# A minibinder for an archaeal nucleoside triphosphate pyrophosphatase

Target sequence: MVGEIVRVLLASASERRFDWLNGRYESIELICKPLLSKEKNIENEVNVEQQSLDICFTKAESAALEWSLRDSEAINSPDLIIVSDTLVEAPGGEIALGKPKDKMEAASMLLRLSGKRHRVWSSTAILTRNNNQYQKLYSKWRYKIWTDYAVVEFDDLSEGNLISLVENNSWVGKAGGYDFAGEAGQYTKIIEGDVVTVLGFSKQAIDEFEAII

Starting binder sequence: MSLLESILERVESGSSFSLESGGRRKYRALRDVAFEVVKNDPEAWEQLKREILETGDRDLFKAFRDLKELLEEQ

Computed backbone of the complex, before any changes:
Amino acid sequence: MVGEIVRVLLASASERRFDWLNGRYESIELICKPLLSKEKNIENEVNVEQQSLDICFTKAESAALEWSLRDSEAINSPDLIIVSDTLVEAPGGEIALGKPKDKMEAASMLLRLSGKRHRVWSSTAILTRNNNQYQKLYSKWRYKIWTDYAVVEFDDLSEGNLISLVENNSWVGKAGGYDFAGEAGQYTKIIEGDVVTVLGFSKQAIDEFEAII
Amino acid sequence: MSLLESILERVESGSSFSLESGGRRKYRALRDVAFEVVKNDPEAWEQLKREILETGDRDLFKAFRDLKELLEEQ
């Protein structure tokens, strides 16, 4: 029916999240705009699962604030907003591996992951104004949020492979120093969970999204 | 001087409040001053929204989250 297309805002700077959603659903019009608010550093007082959830909720709150401040009467106002956060948990657990600052830090993270299994946690929130079963957030925006994990195993990285990953900048902007969809992907495999979680979305959130579009 | 800067200066000159601590009293004072500036001036409100968004400052977003609702109640 005319007017049945759902306008979806992916409030993310992640090329991998955009690439995964883009063109996948004929029932949506995808808009990709990162949040204007700056990410805050999260203190490591809670486990990685909870850190992912808390960061994602902060992004959900920021999205609701930003889009309540924008002219919601504009023709391009979204029907749904998706925010997500993905953290790489070091082997042995308890510690989130952030984005490396430089090549030395990237090499250190890759060596820590090499030959071992680690968890990837993705939390995703869906925001809407049109569903009273969603929890109130701010103004007319309501939300649901989910957290999932996957287990990723790295091959033993040779010195040559490590140098290639670092020198080709495969680590830039990537939690844990790697991109599963990039050059590092050939050295990894998913042992548990869904690939969508490694690519940056909660699987449960995607299941809900597919049910409501 | 921007509209947001003008409002912030009025808050600082009118009280001993400091914005650095993030206390709710500071946010209410900021909201109340902003309301008086924009309550009958839709163009000023649109300008203020743009200025706030351009800061990327979540604390300012939170400080002004209730201003929209306050304007709608009048």
């Amino acid at each position: 029916m005319v007017g049945e297309i759902v306008r979806v805002l992916l409030a993310s700077a992640s090329e991998r999240r955009f690439d995964w959603l883009n063109g996948r659903y004929e029932s949506i019009e995808l808009i990709c705009k990162p949040l204007l608010s700056k990410e805050k550093n999260i203190e490591n007082e809670v486990n990685v699962e909870q850190q992912s959830l808390d960061i994602c909720f902060t992004k959900a709150e920021s999205a609701a604030l930003e889009w309540s401040l924008r002219d919601s009467e504009a023709i391009n106002s979204p029907d749904l907003i998706i925010v997500s956060d993905t953290l790489v948990e070091a082997p042995g657990g308890e510690i989130a591996l952030g984005k490396p600052k430089d090549k030395m830090e990237a090499a250190s993270m890759l060596l820590r992951l090499s030959g071992k299994r680690h968890r990837v946690w993705s939390s995703t929130a869906i925001l809407t104004r049109n569903n009273n079963q969603y929890q109130k957030l701010y103004s007319k925006w309501r939300y649901k949020i989910w957290t999932d994990y996957a287990v990723v195993e790295f091959d033993d990285l040779s010195e040559g492979n490590l140098i290639s990953l670092v020198e080709n900048n495969s680590w830039v902007g990537k939690a844990g120093g790697y991109d599963f969809a990039g050059e590092a992907g050939q050295y990894t495999k998913i042992i548990e969970g869904d690939v969508v979680t490694v690519l940056g979305f909660s699987k449960q959130a995607i299941d809900e999204f597919e049910a409501i579009i | 001087m921007s509209l947001l800067e003008s409002i912030l200066e009025r808050v600082e000159s009118g009280s001993s409040f400091s914005l650095e601590s993030g206390g709710r009293r500071k946010y209410r004072a900021l909201r109340d001053v902003a309301f008086e500036v924009v309550k009958n001036d839709p163009e000023a409100w649109e300008q203020l929204k743009r200025e706030i968004l351009e800061t990327g400052d979540r604390d300012l977003f939170k400080a002004f989250r209730d201003l929209k609702e306050l304007l709608e109640e009048q």

The target is a nucleoside triphosphate pyrophosphatase from Archaea, and the binder is a helical protein of 74 residues. The site comprises a target helix bearing E61, S62, L65, E66, S68, L69 and R70, with L36, S37, K38, K40, S72, Y138 and S139 nearby.

All structures and binding effects here are computed and would need experimental confirmation. Each variant is built on, and compared with, the best design so far, called the current lead.

## Binder helix 4 and the surrounding scaffold

The first variant is G56I/R58Q/F64L, with one swap in a loop and two in helix 4. The starting design has no reliable placement on the target, so the original residues' contacts are unknown. These swaps are expected to reduce affinity and are dropped. The variant cannot be placed either, leaving the loss unexplained.

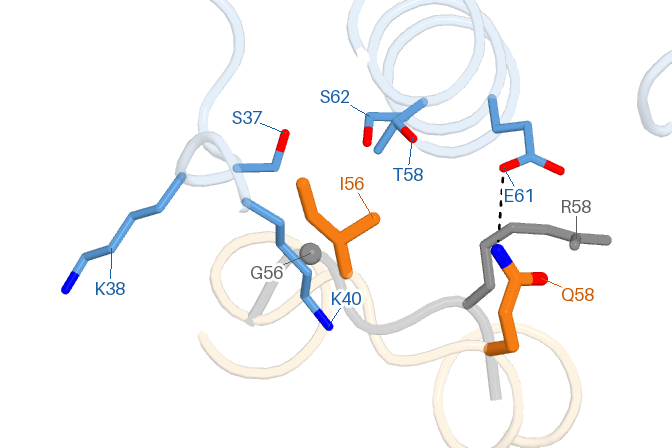
R58Q and G56I near target K40, E61 and S62, with the old binder laid onto the new pose (old side chains gray, new ones orange, target residues blue). Dashes in these pictures mark polar contacts in a single prediction; the text goes by what most predictions agree on, which may be fewer bonds.

D32E lengthens an acidic side chain in helix 2 whose partners, if any, are unknown. Predicted affinity stays about the same, and the binding mode remains uncertain. The starting design is retained.

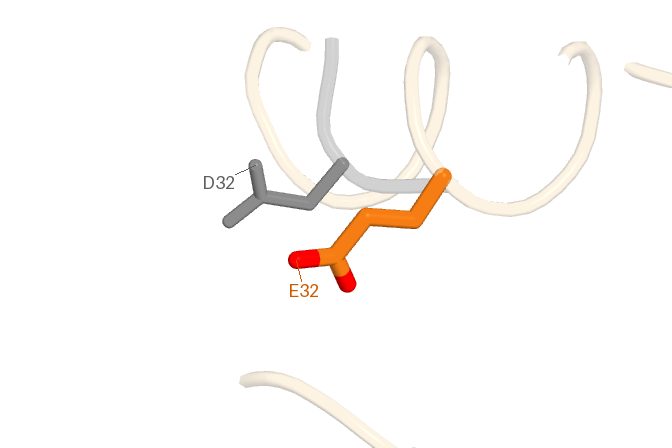
D32E, with no target residue close enough to draw.

K62L replaces a helix 4 lysine, also without assignable contacts, with a nonpolar leucine. Little change in affinity is expected, and the swap is set aside. Adding hydrophobic surface here does not by itself define a binding mode.

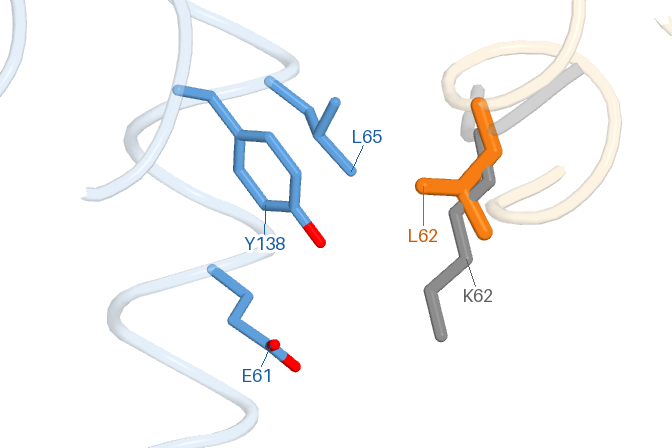
K62L beside target E61, L65 and Y138.

S13E/I52V/R58F alters helices 1, 3 and 4 of the same unplaced design. This combination is expected to enhance affinity and becomes the current lead. The binder now has a definite position, with F58 lying against target K40, E61, S62 and L65. Binder V52 only grazes target L69, and E13 makes no lasting contact. F58 is plausibly the main contributor, since an aromatic ring can cover both a leucine and the carbon stems of charged residues, but no variant isolates it.

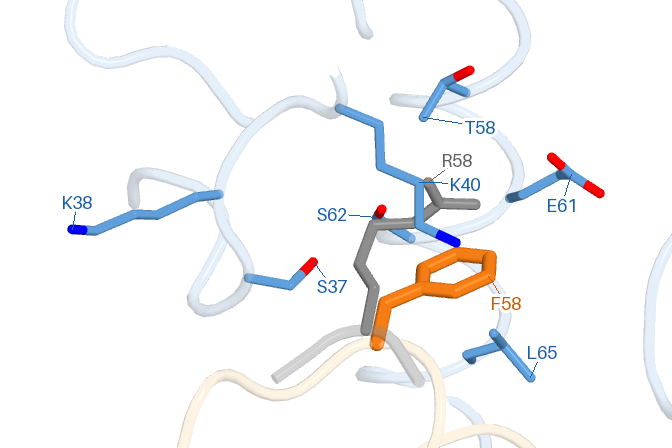
R58F among target K40, E61, S62 and L65.

## The polar rim and the leucine patch

E46A/K68M/E69Y replaces three charged binder residues. E46 hydrogen-bonds to target S72, K68 rests on target S68 and forms a salt bridge with D71, and E69 hydrogen-bonds to target S139. The swaps are expected to reduce affinity greatly and are discarded. The binder loses its defined position, perhaps because several polar links vanish at once.

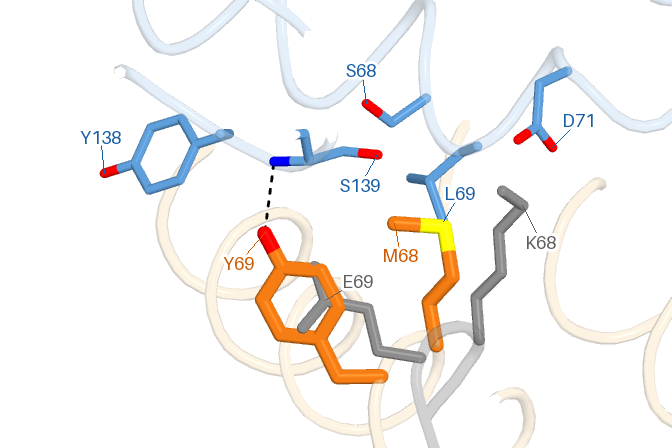
K68M and E69Y near target S68, D71 and S139.

In F61Y/K62R, both swaps are chemically conservative. Binder F61 sits among target L36, S37, L65, E66 and L69, while binder K62 leans on target L65. A large reduction in affinity is predicted, so the current lead stands. The variant has no dependable placement. Tyrosine's hydroxyl may be costly to bury among leucines, though the arginine could also contribute.

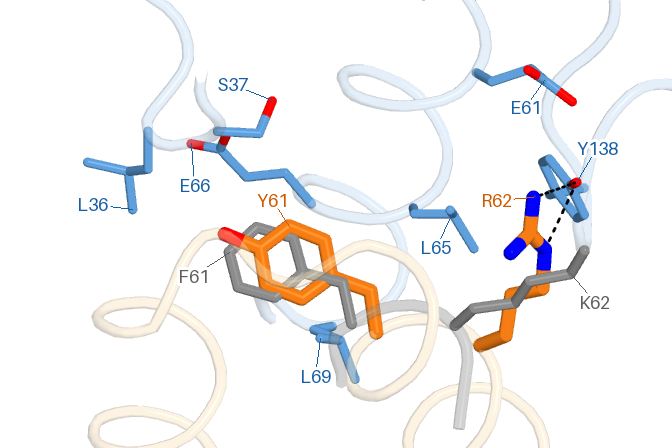
F61Y and K62R with target L36, L65, L69 and Y138.

F61M/K68R puts a flexible methionine in the same phenylalanine's place and an arginine where lysine meets target S68 and D71. This pair is expected to reduce affinity and is not kept. Its contacts cannot be assigned with confidence. Arginine preserves the positive charge, so loss of the flat, rigid ring is a reasonable but unproven explanation.

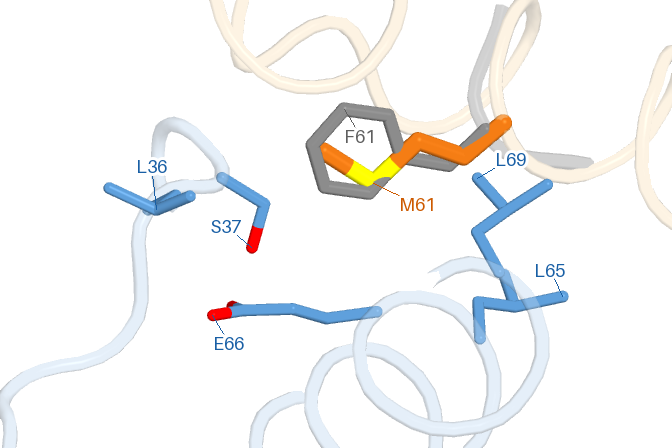
F61M facing target L36, S37, L65, E66 and L69.

L53F/K68Q enlarges a helix 3 leucine that touches target L36, E66 and L69, and neutralizes the lysine paired with target D71. Expected affinity falls sharply, and the variant is dropped. No clear binding mode remains. The ring may crowd the leucine's space, although this comparison alone cannot separate that from the lost charge.

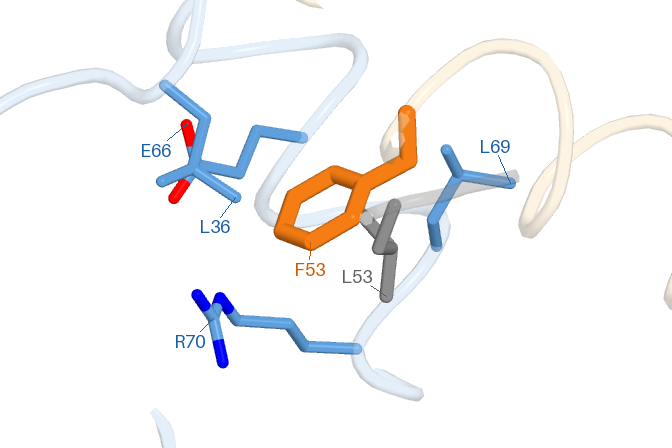
L53F beside target L36, E66, L69 and R70.

L8I/E46R/K68Q combines that same lysine swap with changes at binder L8, which has no stable target contact, and E46, the partner of target S72. The set is expected to enhance affinity, and all three swaps carry forward. Binder Q68 hydrogen-bonds to the backbone of target S68, while I8 and R46 make no persistent contact. The new bond may help, but the credit cannot be divided. The salt bridge and the E46 hydrogen bond appear dispensable here, which makes L53F the likelier cause of the preceding loss.

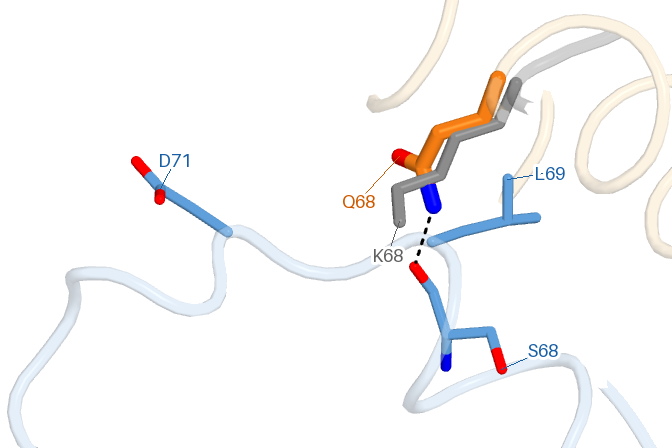
K68Q near target S68, L69 and D71.

## Between the target helix and Y138

G23T/R65Y changes a helix 2 glycine with no regular target partner and a helix 4 arginine that lies against target L65 and Y138. An enhancement in affinity is expected, making this the current lead. Binder Y65 touches target L65, S68, Y138 and S139 and hydrogen-bonds to the S139 backbone, while T23 forms no steady contact. The ring's broader packing is a possible reason, though replacing a helical glycine could also steady the binder.

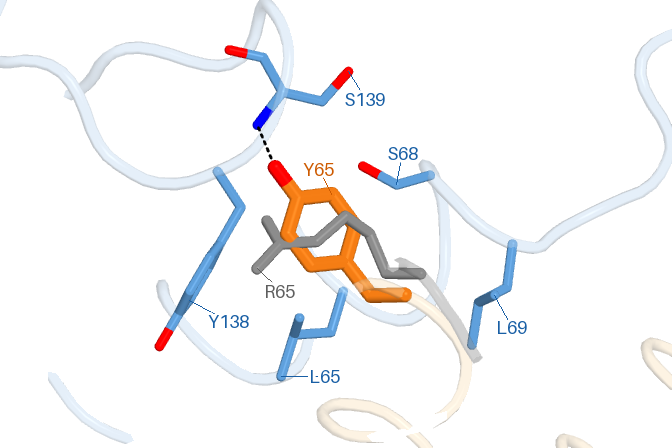
R65Y with target L65, S68, Y138 and S139.

Y65V, made alone, exchanges that tyrosine, with its reach to target Y138 and S139, for a small branched side chain. The swap is expected to enhance affinity and is kept. Binder V65 gives up both of those partners, including the hydrogen bond, and settles against target L65, S68 and L69. Compact nonpolar packing on the target helix seems to be worth more here than reaching past it.

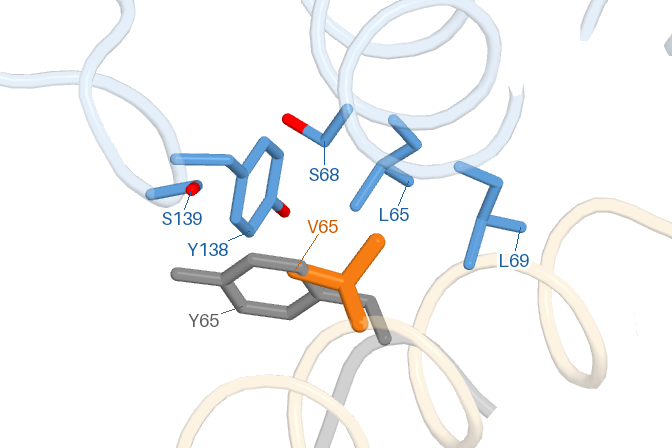
Y65V with target L65, S68, L69, Y138 and S139.

## The surface around target L36 and L69

L53E/F61P/V65A changes three nonpolar binder residues that all touch target L69. L53 also meets target L36, E66 and R70, while F61 and V65 share target L65. The combination is expected to reduce affinity severely and is rejected. The binder can no longer be placed reliably. Likely causes include a new negative charge near target E66, a proline that removes the ring and disturbs helix 4, and alanine's smaller surface.

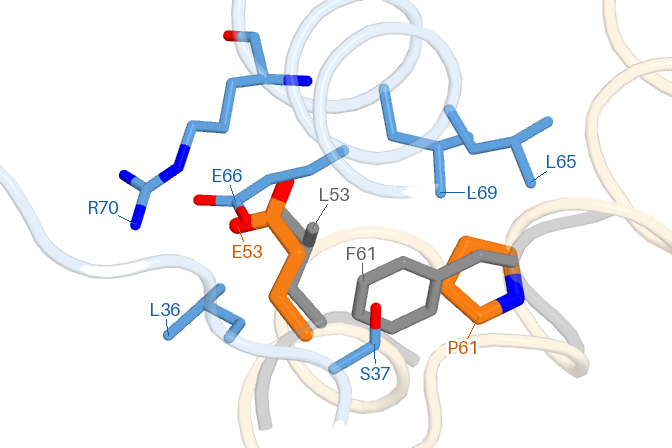
F61P and L53E near target L36, E66 and L69, with the variant laid onto the earlier design's pose.

L53Q changes only the leucine, offering target L36, E66, L69 and R70 a neutral amide instead. A steep reduction in affinity is expected, so leucine stays. Binder Q53 merely brushes those same neighbors, suggesting that even an uncharged polar group cannot replace the nonpolar packing. Together with the phenylalanine and glutamate variants, this implies that both size and hydrophobicity matter here.

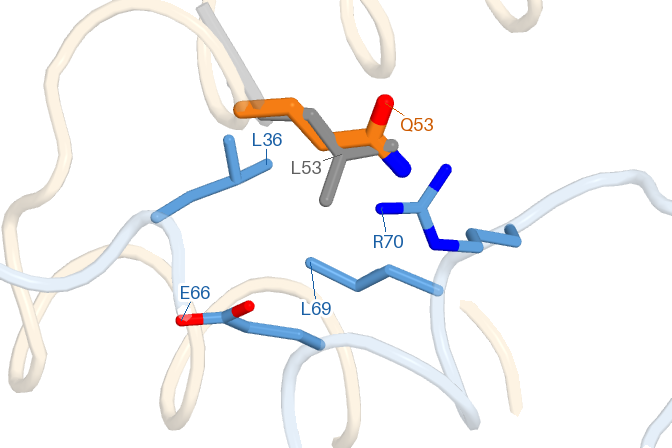
L53Q facing target L36, E66, L69 and R70.

## Binder loops and the interface periphery

E20A/R25E/D66Q alters charges in a loop, helix 2 and helix 4, at residues with no sustained target contact. Affinity is expected to remain essentially unchanged, and the swaps are not adopted. The replacements do not engage the target either, which probably explains the indifference.

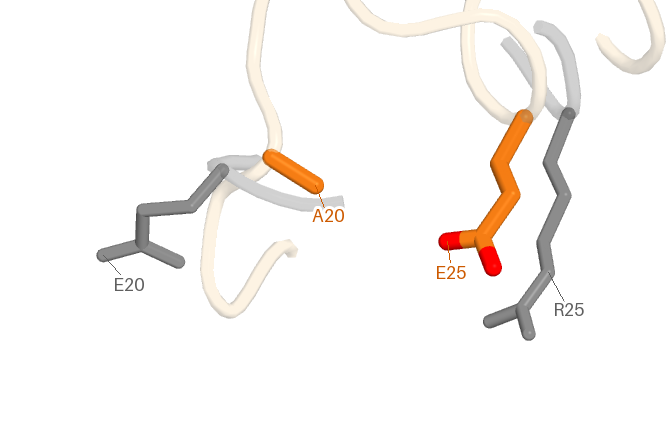
E20A and R25E, with no target residue near enough to show.

D57N neutralizes a loop aspartate that precedes binder F58 and has no stable target partner. It makes no appreciable difference to predicted affinity, and the current lead is retained. Binder N57 likewise finds no partner, so this charge seems to matter little.

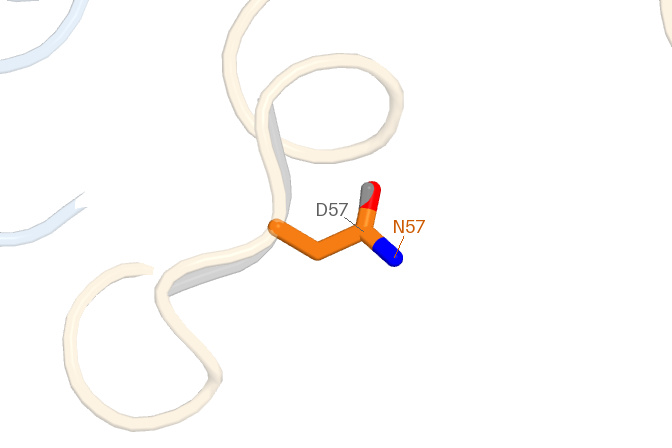
D57N, with no target residue within drawing range.

## The assembled interface

The best design overall is the one produced by Y65V. Relative to the start it carries L8I/S13E/G23T/E46R/I52V/R58F/R65V/K68Q, which together are expected to enhance affinity greatly, and its interface is modelled with confidence.

Final binder sequence: MSLLESIIERVEEGSSFSLESGTRRKYRALRDVAFEVVKNDPEAWRQLKREVLETGDFDLFKAFVDLQELLEEQ

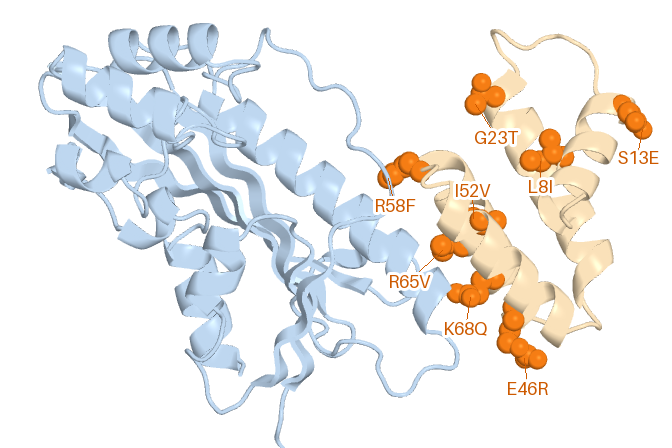
The final complex, with the target pale blue, the binder pale orange and side chains that differ from the start as orange spheres.

The predictions favor a binder whose helices 3 and 4 cover target L36, L65 and L69 with closely fitting nonpolar side chains. Single swaps give the clearest support to leucine at binder position 53 and compact valine at 65. Phenylalanines at binder positions 58 and 61 are also favored, though that evidence comes from combined swaps.

Around this core, binder K49 lies on target L69 and hydrogen-bonds to S72, binder K62 rests against target L65 and Y138, and binder Q68 bonds to the backbone of target S68. Long polar side chains appear to suit this rim, with no need for a salt bridge to target D71.

The predictions argue against polar or bulkier residues at binder position 53, against tyrosine, methionine or proline at 61, and against stripping several polar rim contacts at once. Changing only charges that do not touch the target brings little expected benefit.